The surface we are looking at belongs to a Klebsiella glycosyltransferase family 2 protein, possibly just one domain of it. It is a patch of helices and neighbouring loops, where greasy side chains lie among charged ones, and an antibody Fv covers it.

Here is the target: MCKVSVIVPVYNVEKYLPECIDSLLKQTFEDVEFIFVNDGSTDLSSNILEKYKELDQRIIIINKTNGGVVTTRPIGLKSATGQYIMFLDSDDTLPPNAIETMYSLANSNNCERLC

And here is the starting antibody: VH: QVQLQQSGAELVKPGASVKLSCKASGYTDDYYINYWVKQRPGQGLEWIGEILAIIDRKNFNEKFKSKATLTVDKSSSTAYMQLSSLTSEDSAVYYCTRRPRYDYWGQGTLVTVSA VL: DIQMTQSPASLSVSVGETVTITCRASENIHNNLAWYQQKQGKSPQLLVYAASKLADGVPSRFSGSGSGTQYSLKINSLQSEDFGSYYCQHSYRLRRTFGGGTKLEIK

Folding the sequences together gives this model.
């Protein structure tokens, strides 16, 4: 069990995905899992995920048939083992201290999710 | 197919610094972690730290955090480790290796610190 | 920091025997465990990764097992080329720690 699970839906985002993953791998907070739910991508998104997983085993890849982003977040949530849950869009990035700051705030207030 | 060639043996005085190199042949991208291992004569292996090349992310064994500085020159596919403020405790063989897709370790570099 | 306790520290065994080396982690490392072989004066060589997967070219007489905090390397029908030192290593949560090693010697 880790402290934070970050859930990232992925569909045909090869252009943006490297920056998103890079920002997650740069986080100062280490006790985290990164759950990427690949919603049946047809571009290089799947290949990019596999390359990064070889470099950081905190990356978890879940492949599913295309069903839209609304179907991908519940699958990621079901897989998550973190004390706290965080969602990130695959075209967004996080500042290096974002997870650490959010964890400290949530843990002080005894919250169950980061959203 | 990928081979790691380390720099030659070093004989240095206490208090000095030394910079060791580890060059990969056949490398074509930045998707690797280069890490370093210390082995004193007749002793076990110690992980020093690592660098993830694509984002320049560094992680260290706490014991070596102030001793070792890690860098990568991507254009020459060469990793470097600088050891500072050398003492006799730093006399060892230092190995480099890469993850993933590399079964090879460098041949080791002997560093001898003597007055 | 995750501690790795490897046992035994040394073994004296004969060719043809079966050997088991164990590693215990101070916390769950989720199969992020590797086994290395190091022969005298040589670089370490990967034997097993992900607790149970054999690296390319490693003979099938080697096998890794375990989960959670307890892991083992087994060498069936020991060959003369198998003598040397063996190390476990975890790679969990951006850190790597080697076990203390096991020296495997000819009896």
């Amino acid at each position: 069990m880790c402290k934070v699970s970050v859930i990232v839906p992925v569909y045909n985002v090869e252009k943006y995905l490297p920056e998103c993953i890079d920002s997650l791998l740069k986080q100062t907070f280490e006790d985290v899992e990164f759950i990427f739910v690949n919603d049946g991508s047809t571009d290089l998104s799947s290949n990019i995920l596999e390359k990064y997983k070889e470099l950081d085993q905190r990356i978890i890849i879940i492949n599913k048939t295309n069903g839209g982003v609304v179907t991908t977040r519940p699958i990621g949530l079901k897989s998550a083992t973190g004390q706290y849950i965080m969602f990130l869009d695959s075209d967004d990035t996080l500042p290096p201290n974002a997870i650490e700051t959010m964890y400290s705030l949530a843990n002080s207030n005894n919250c169950e999710r980061l959203c | 197919q990928v081979q790691l060639q380390q720099s030659g043996a070093e004989l240095v005085k206490p208090g000095a610094s030394v910079k060791l190199s580890c060059k990969a042949s056949g490398y074509t991208d930045d998707y690797y972690i280069n890490y370093w291992v210390k082995q004193r004569p007749g002793q076990g292996l110690e992980w020093i730290g690592e660098i993830l090349a694509i984002i320049d992310r560094k992680n260290f064994n706490e014991k070596f955090k102030s001793k070792a500085t890690l860098t990568v020159d991507k254009s020459s596919s060469t990793a470097y480790m600088q050891l500072s403020s050398l003492t006799s405790e730093d006399s060892a063989v230092y190995y480099c290796t890469r993850r993933p897709r590399y079964d090879y370790w460098g041949q080791g570099t002997l560093v001898t610190v003597s007055a | 920091d995750i501690q790795m306790t490897q046992s035994p520290a040394s073994l004296s065994v004969s060719v043809g025997e079966t050997v088991t080396i164990t590693c215990r982690a101070s916390e769950n490392i989720h199969n992020n465990l590797a086994w290395y072989q190091q022969k005298q004066g040589k670089s370490p060589q990967l034997l097993v990764y992900a607790a149970s997967k054999l690296a390319d070219g490693v003979p099938s007489r080697f096998s890794g097992s375990g989960s959670g905090t307890q892991y083992s390397l087994k060498i069936n029908s020991l060959q003369s080329e198998d003598f040397g030192s063996y190390y476990c290593q975890h790679s969990y949560r951006l850190r790597r720690t080697f076990g203390g090693g096991t020296k495997l010697e000819i009896k």

Numbering runs sequentially along each chain, rather than by an antibody convention. All the structures and outcomes here come from computation, not measurement.

At the start, the heavy chain lies across the target's helical residues, including Asp22, Leu25, Lys51, Tyr52 and Leu55. The light chain meets the loops around Glu30, Asp31 and Arg58. Each candidate is compared with the best design so far, the incumbent.

## Candidate 1: light-chain Arg93Asn

We begin in CDR-L3, where Arg93 forms a salt bridge with the target's Asp31, and substitute asparagine. Predicted affinity is essentially unchanged. The bridge is gone, and Asn93 only grazes target Glu30 and Arg58, so this charge pair appears dispensable. The incumbent stays.

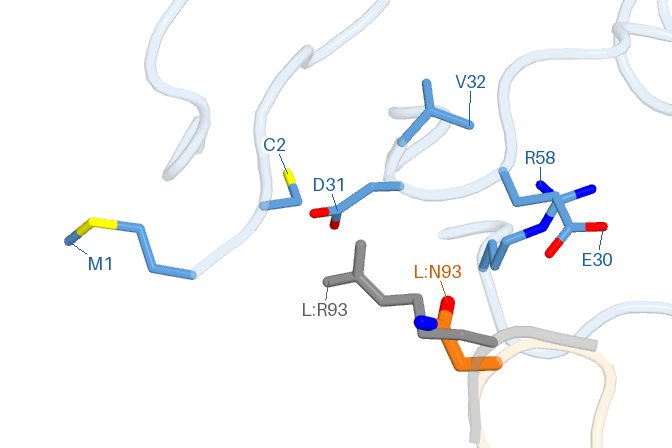
Light-chain Arg93Asn near target Glu30, Asp31 and Arg58, with the old side chain gray, the new one orange and target residues blue. These views use one predicted model apiece and draw its polar contacts as dashes; only those that persist from model to model count as bonds in the text.

## Candidate 2: light-chain Ser91Tyr

In the same loop, Ser91, which just brushes the target's Gln57, becomes tyrosine. This is predicted to stabilize the complex. Tyr91 packs against Gln57, probably because its ring spans a gap that serine leaves open. We have a new incumbent.

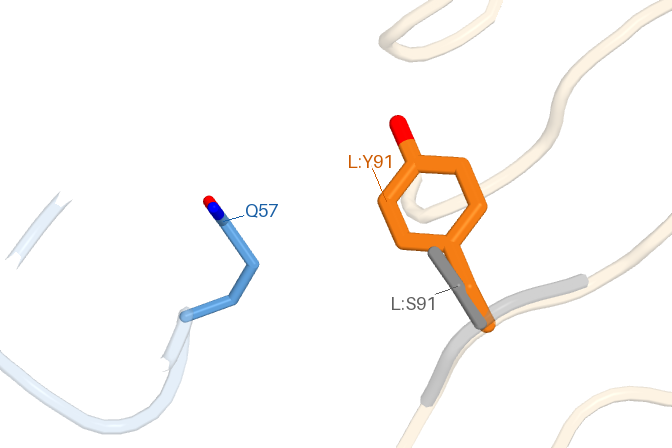
Light-chain Ser91Tyr beside target Gln57.

## Candidate 3: light-chain Tyr91Phe

Now that tyrosine, resting on target Gln57, gives up its hydroxyl to become phenylalanine. Predicted affinity falls. Phe91 makes a backbone hydrogen bond to Gln57 in place of the packing. A ring alone is evidently not enough; the hydroxyl may help seat it in polar surroundings. We keep tyrosine.

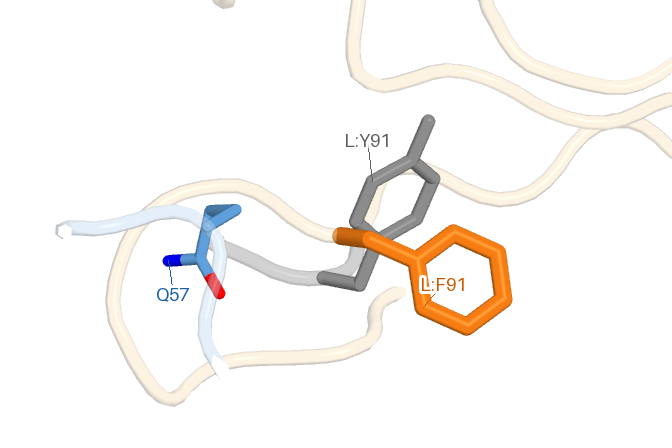
Light-chain Tyr91Phe with target Gln57.

## Candidate 4: heavy-chain Pro100Gly

Over in CDR-H3, Pro100 packs against the target's Glu54, and the substitution is glycine. By the model, this candidate is more likely to bind. Gly100 only skims target Glu54 and Leu55, but light-chain Asn32 now packs on target Gln57. Proline restricts a backbone and glycine frees it, so the loop may relax and let the light chain settle closer. This becomes the incumbent.

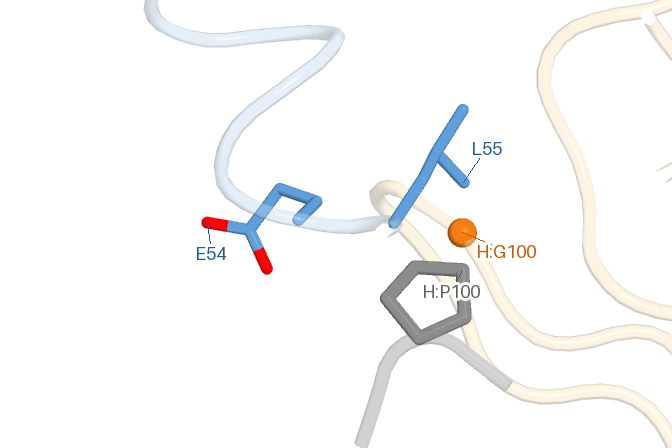
Heavy-chain Pro100Gly near target Glu54 and Leu55.

## Candidate 5: light-chain His30Trp

His30 in CDR-L1 leans on the target's Met1, and here it grows into tryptophan. The change is expected neither to help nor to hurt. Despite its size, Trp30 hardly reaches Met1. Chain ends are often mobile, which may make this one a poor packing partner. Histidine remains.

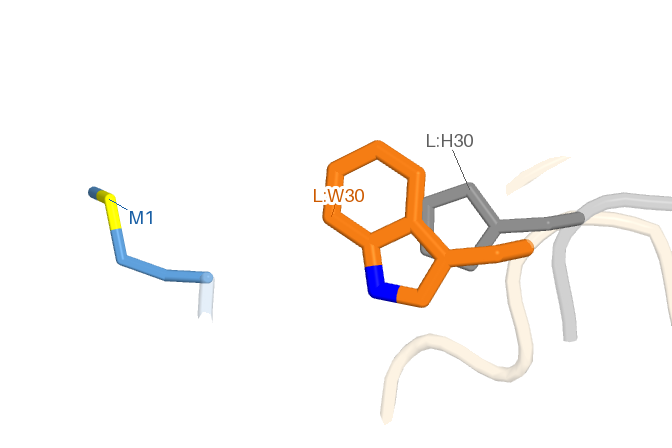
Light-chain His30Trp beside target Met1.

## Candidate 6: heavy-chain Ile33Val

Next, Ile33 in CDR-H1, which packs on the target's Leu55, is shortened to valine. Predicted affinity holds steady. Val33 makes only glancing contact with Leu55, but heavy-chain Tyr31 and Leu52 also cover that leucine and may make the loss affordable. The incumbent keeps isoleucine.

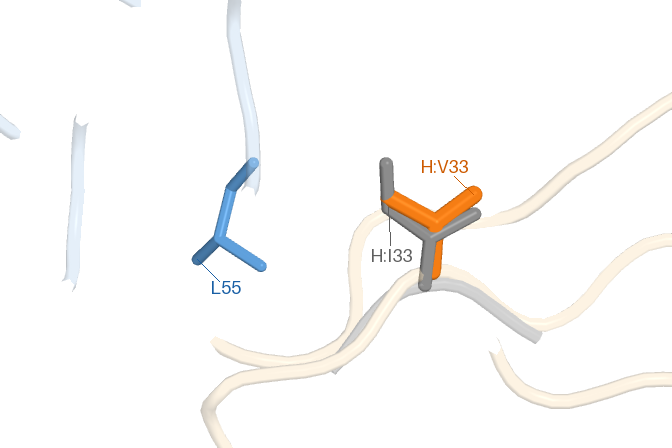
Heavy-chain Ile33Val with target Leu55.

## Candidate 7: light-chain Tyr92Lys

Back in CDR-L3, Tyr92 has only a faint contact with the target's Met1. Lysine takes its place. The substitution is predicted to destabilize the complex severely. Lys92 finds no stable partner on the target, and light-chain Asn32 loses its packing on target Gln57. Perhaps another positive charge disturbs a loop already carrying Arg93 and Arg95, though the contacts alone hardly explain so large an effect. Tyrosine stays.

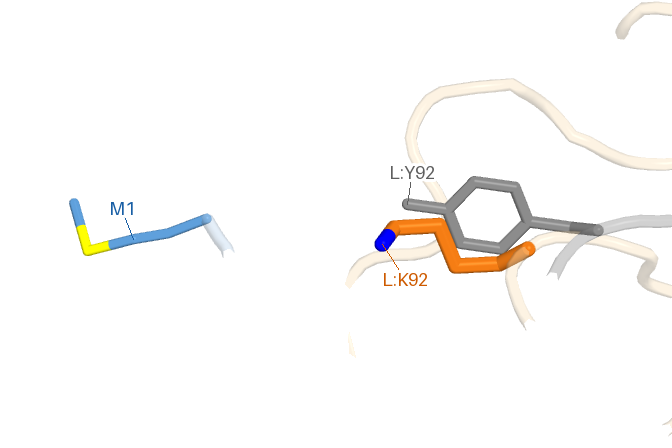
Light-chain Tyr92Lys near target Met1.

## Candidate 8: heavy-chain Asn59Ser

In CDR-H2, Asn59 just reaches the target's Glu30, and we trim it to serine. The model finds this about as likely to bind as the incumbent. Ser59 has no lasting target contact, which suggests the original touch contributes little. Nothing is carried forward.

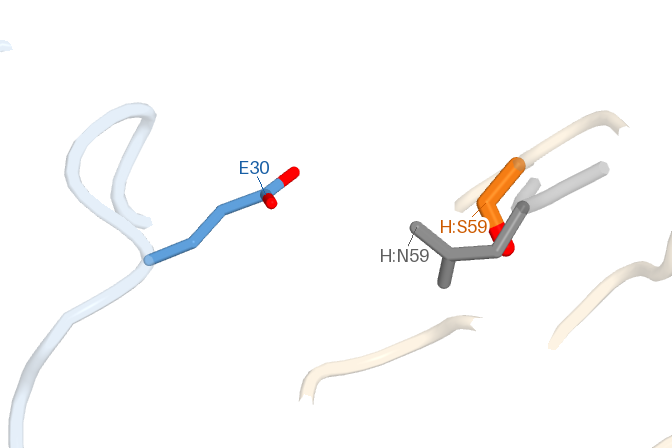
Heavy-chain Asn59Ser near target Glu30.

## Candidate 9: heavy-chain Ile54Arg

Along the same loop, Ile54 sits in light contact with the target's Asp22 and Tyr52. It becomes arginine. Predicted affinity rises. Arg54 packs against both residues, forms a salt bridge with Asp22 and hydrogen-bonds to Tyr52. The likely reason is that arginine combines reach with a positively charged tip that donates hydrogen bonds, which isoleucine cannot offer. This candidate takes over as incumbent.

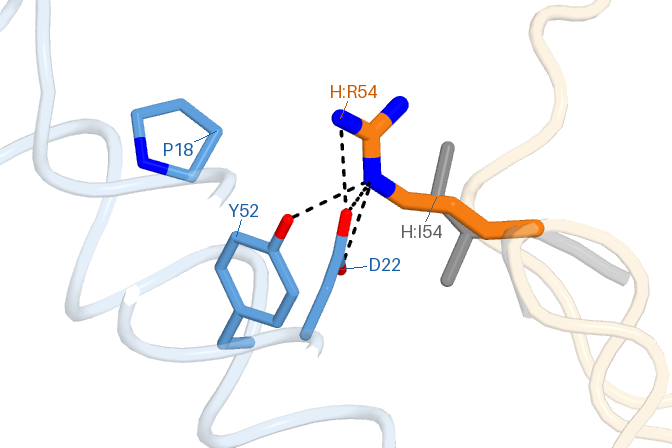
Heavy-chain Ile54Arg among target Pro18, Asp22 and Tyr52.

## Candidate 10: light-chain Tyr92Ser

We return to Tyr92, which in the current incumbent has no persistent target contact, and try serine. The complex is predicted to be about as stable as before. Ser92 does not engage the target either. So the ring seems unnecessary, and lysine's penalty more likely came from its charge or long side chain. The incumbent stands.

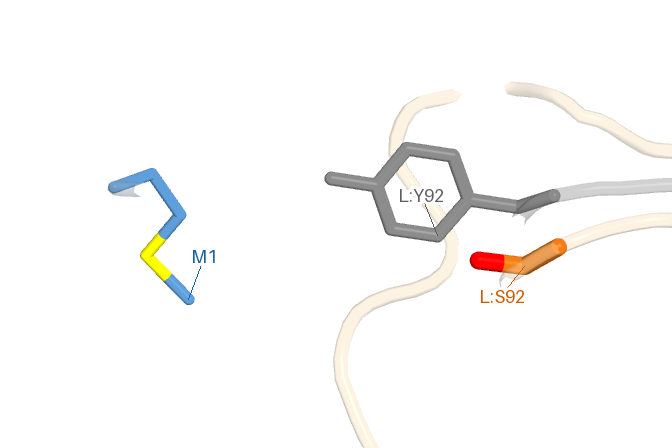
Light-chain Tyr92Ser with target Met1.

## Candidate 11: heavy-chain Arg54Tyr

Arg54, with its salt bridge to target Asp22 and hydrogen bond to target Tyr52, now becomes tyrosine. This is expected to hurt badly. Tyr54 still packs on both and hydrogen-bonds to Asp22, but the salt bridge and the bond to Tyr52 disappear, and heavy-chain Ile55 no longer packs on Asp22. A neutral ring apparently cannot replace the charged tip, and it may also shift its neighbour. Arginine is retained.

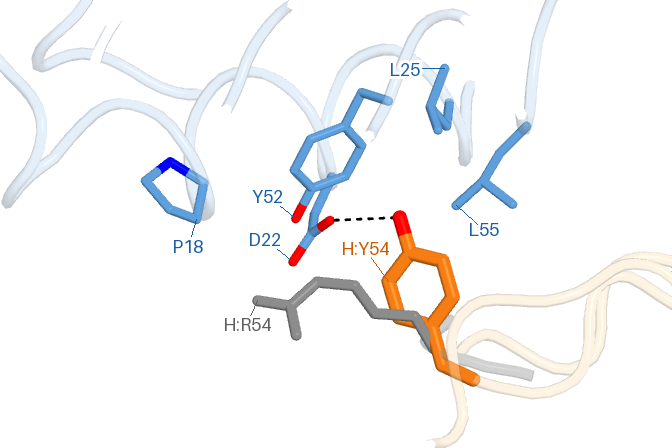
Heavy-chain Arg54Tyr among target Asp22, Leu25, Tyr52 and Leu55.

## Candidate 12: heavy-chain Arg57Tyr

Arg57, also in CDR-H2, hydrogen-bonds to the backbone of target Leu25 and forms a salt bridge with target Asp56, while lying close to the like charge of target Arg58. We substitute tyrosine. By the model, the candidate is far less likely to bind. It cannot be placed reliably on the target, so we have no new contacts to read. Presumably the arginine's bonds outweigh any repulsion, or the ring does not fit. We keep the incumbent.

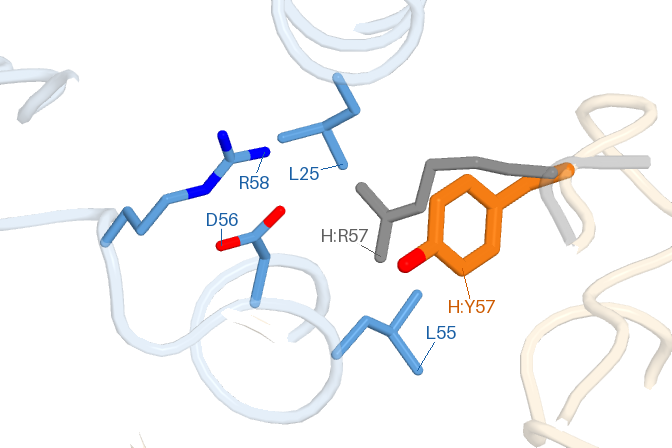
Heavy-chain Arg57Tyr, laid onto the earlier design's pose, with target Leu25, Asp56 and Arg58.

## Candidate 13: heavy-chain Ile33Val

Ile33 still rests on the target's Leu55, and valine is tried again, this time with heavy-chain Arg54 present. Once more, predicted affinity scarcely moves. Here Val33 does pack on Leu55, while light-chain Asn32 loses its packing on target Gln57. Either branched side chain seems adequate, and the Asn32 contact looks less than essential. Isoleucine stays in place.

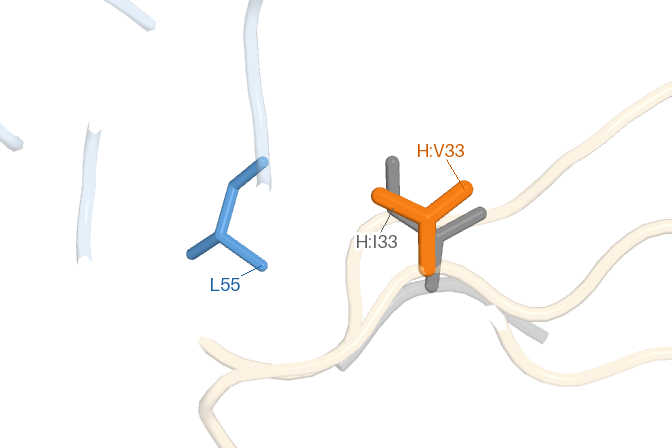
Heavy-chain Ile33Val beside target Leu55.

## Candidate 14: heavy-chain Arg101Gly

In CDR-H3, Arg101 grazes the target's Glu54, and glycine removes its side chain altogether. No real gain or loss is expected. Gly101 grazes Glu54 too. The arginine had formed no salt bridge, so there was probably little to lose. The incumbent is unchanged.

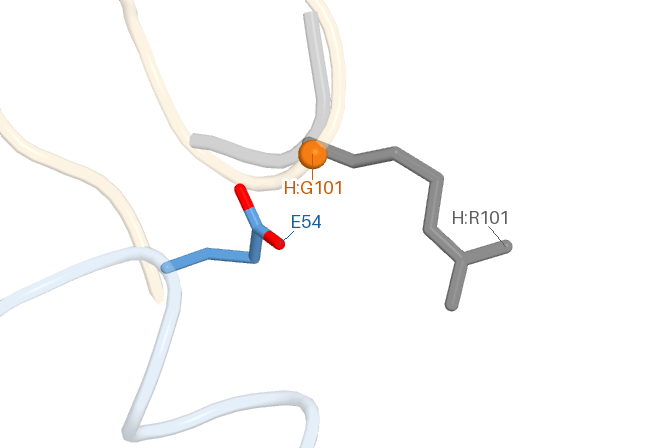
Heavy-chain Arg101Gly near target Glu54.

## Candidate 15: heavy-chain Arg54Glu

Here we reverse the charge of Arg54, the partner of target Asp22 and Tyr52, by substituting glutamate. Predicted affinity falls steeply. Glu54 on the heavy chain holds no steady contact with the target, probably because Asp22 repels it. Together with isoleucine and tyrosine, this points to a preference for positive charge here. Arginine stays.

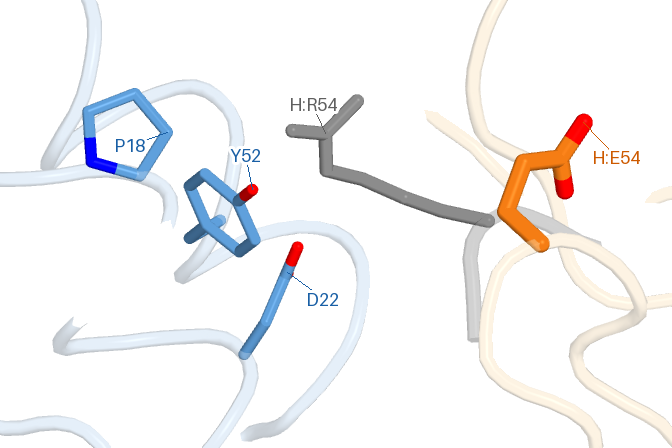
Heavy-chain Arg54Glu with target Pro18, Asp22 and Tyr52.

## What this surface asks for

The best design overall is candidate 9, carrying light-chain Ser91Tyr and heavy-chain Pro100Gly + Ile54Arg. By the model, it is far more likely to bind than the starting antibody, and its interface is predicted with confidence.

Here is its sequence: VH: QVQLQQSGAELVKPGASVKLSCKASGYTDDYYINYWVKQRPGQGLEWIGEILARIDRKNFNEKFKSKATLTVDKSSSTAYMQLSSLTSEDSAVYYCTRRGRYDYWGQGTLVTVSA VL: DIQMTQSPASLSVSVGETVTITCRASENIHNNLAWYQQKQGKSPQLLVYAASKLADGVPSRFSGSGSGTQYSLKINSLQSEDFGSYYCQHYYRLRRTFGGGTKLEIK

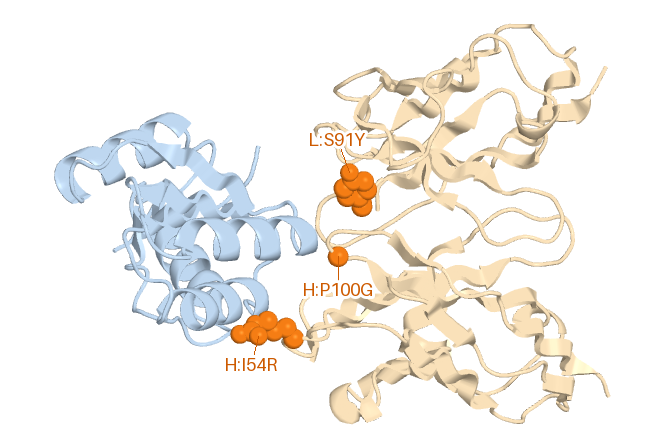
The whole final complex, with the target pale blue, the antibody pale orange and side chains that differ from the start as orange spheres.

The predictions favor arginine at two heavy-chain positions: 54, meeting target Asp22 and Tyr52, and 57, meeting target Asp56 and the Leu25 backbone. They favor tyrosine over serine or phenylalanine at light-chain 91, against target Gln57, and flexible glycine over proline at heavy-chain 100.

Around these, heavy-chain Tyr31, Ile33, Leu52 and Ile55 cover the greasy patch at target Leu25, Tyr52 and Leu55, with valine also acceptable at 33. Heavy-chain Asp29 pairs with target Lys51, light-chain Arg95 pairs with target Glu30, and light-chain Leu94 packs on target Glu30 and Arg58. Of this supporting group, only position 33 was varied, so the importance of the others is untested.

The substitutions tried at light-chain 30 and 93 and heavy-chain 59 and 101 make little predicted difference, so even a salt bridge can be optional. What the predictions most strongly advise against is tyrosine in place of either CDR-H2 arginine, a negative charge facing target Asp22, and lysine at light-chain 92, a position that accepts tyrosine or serine.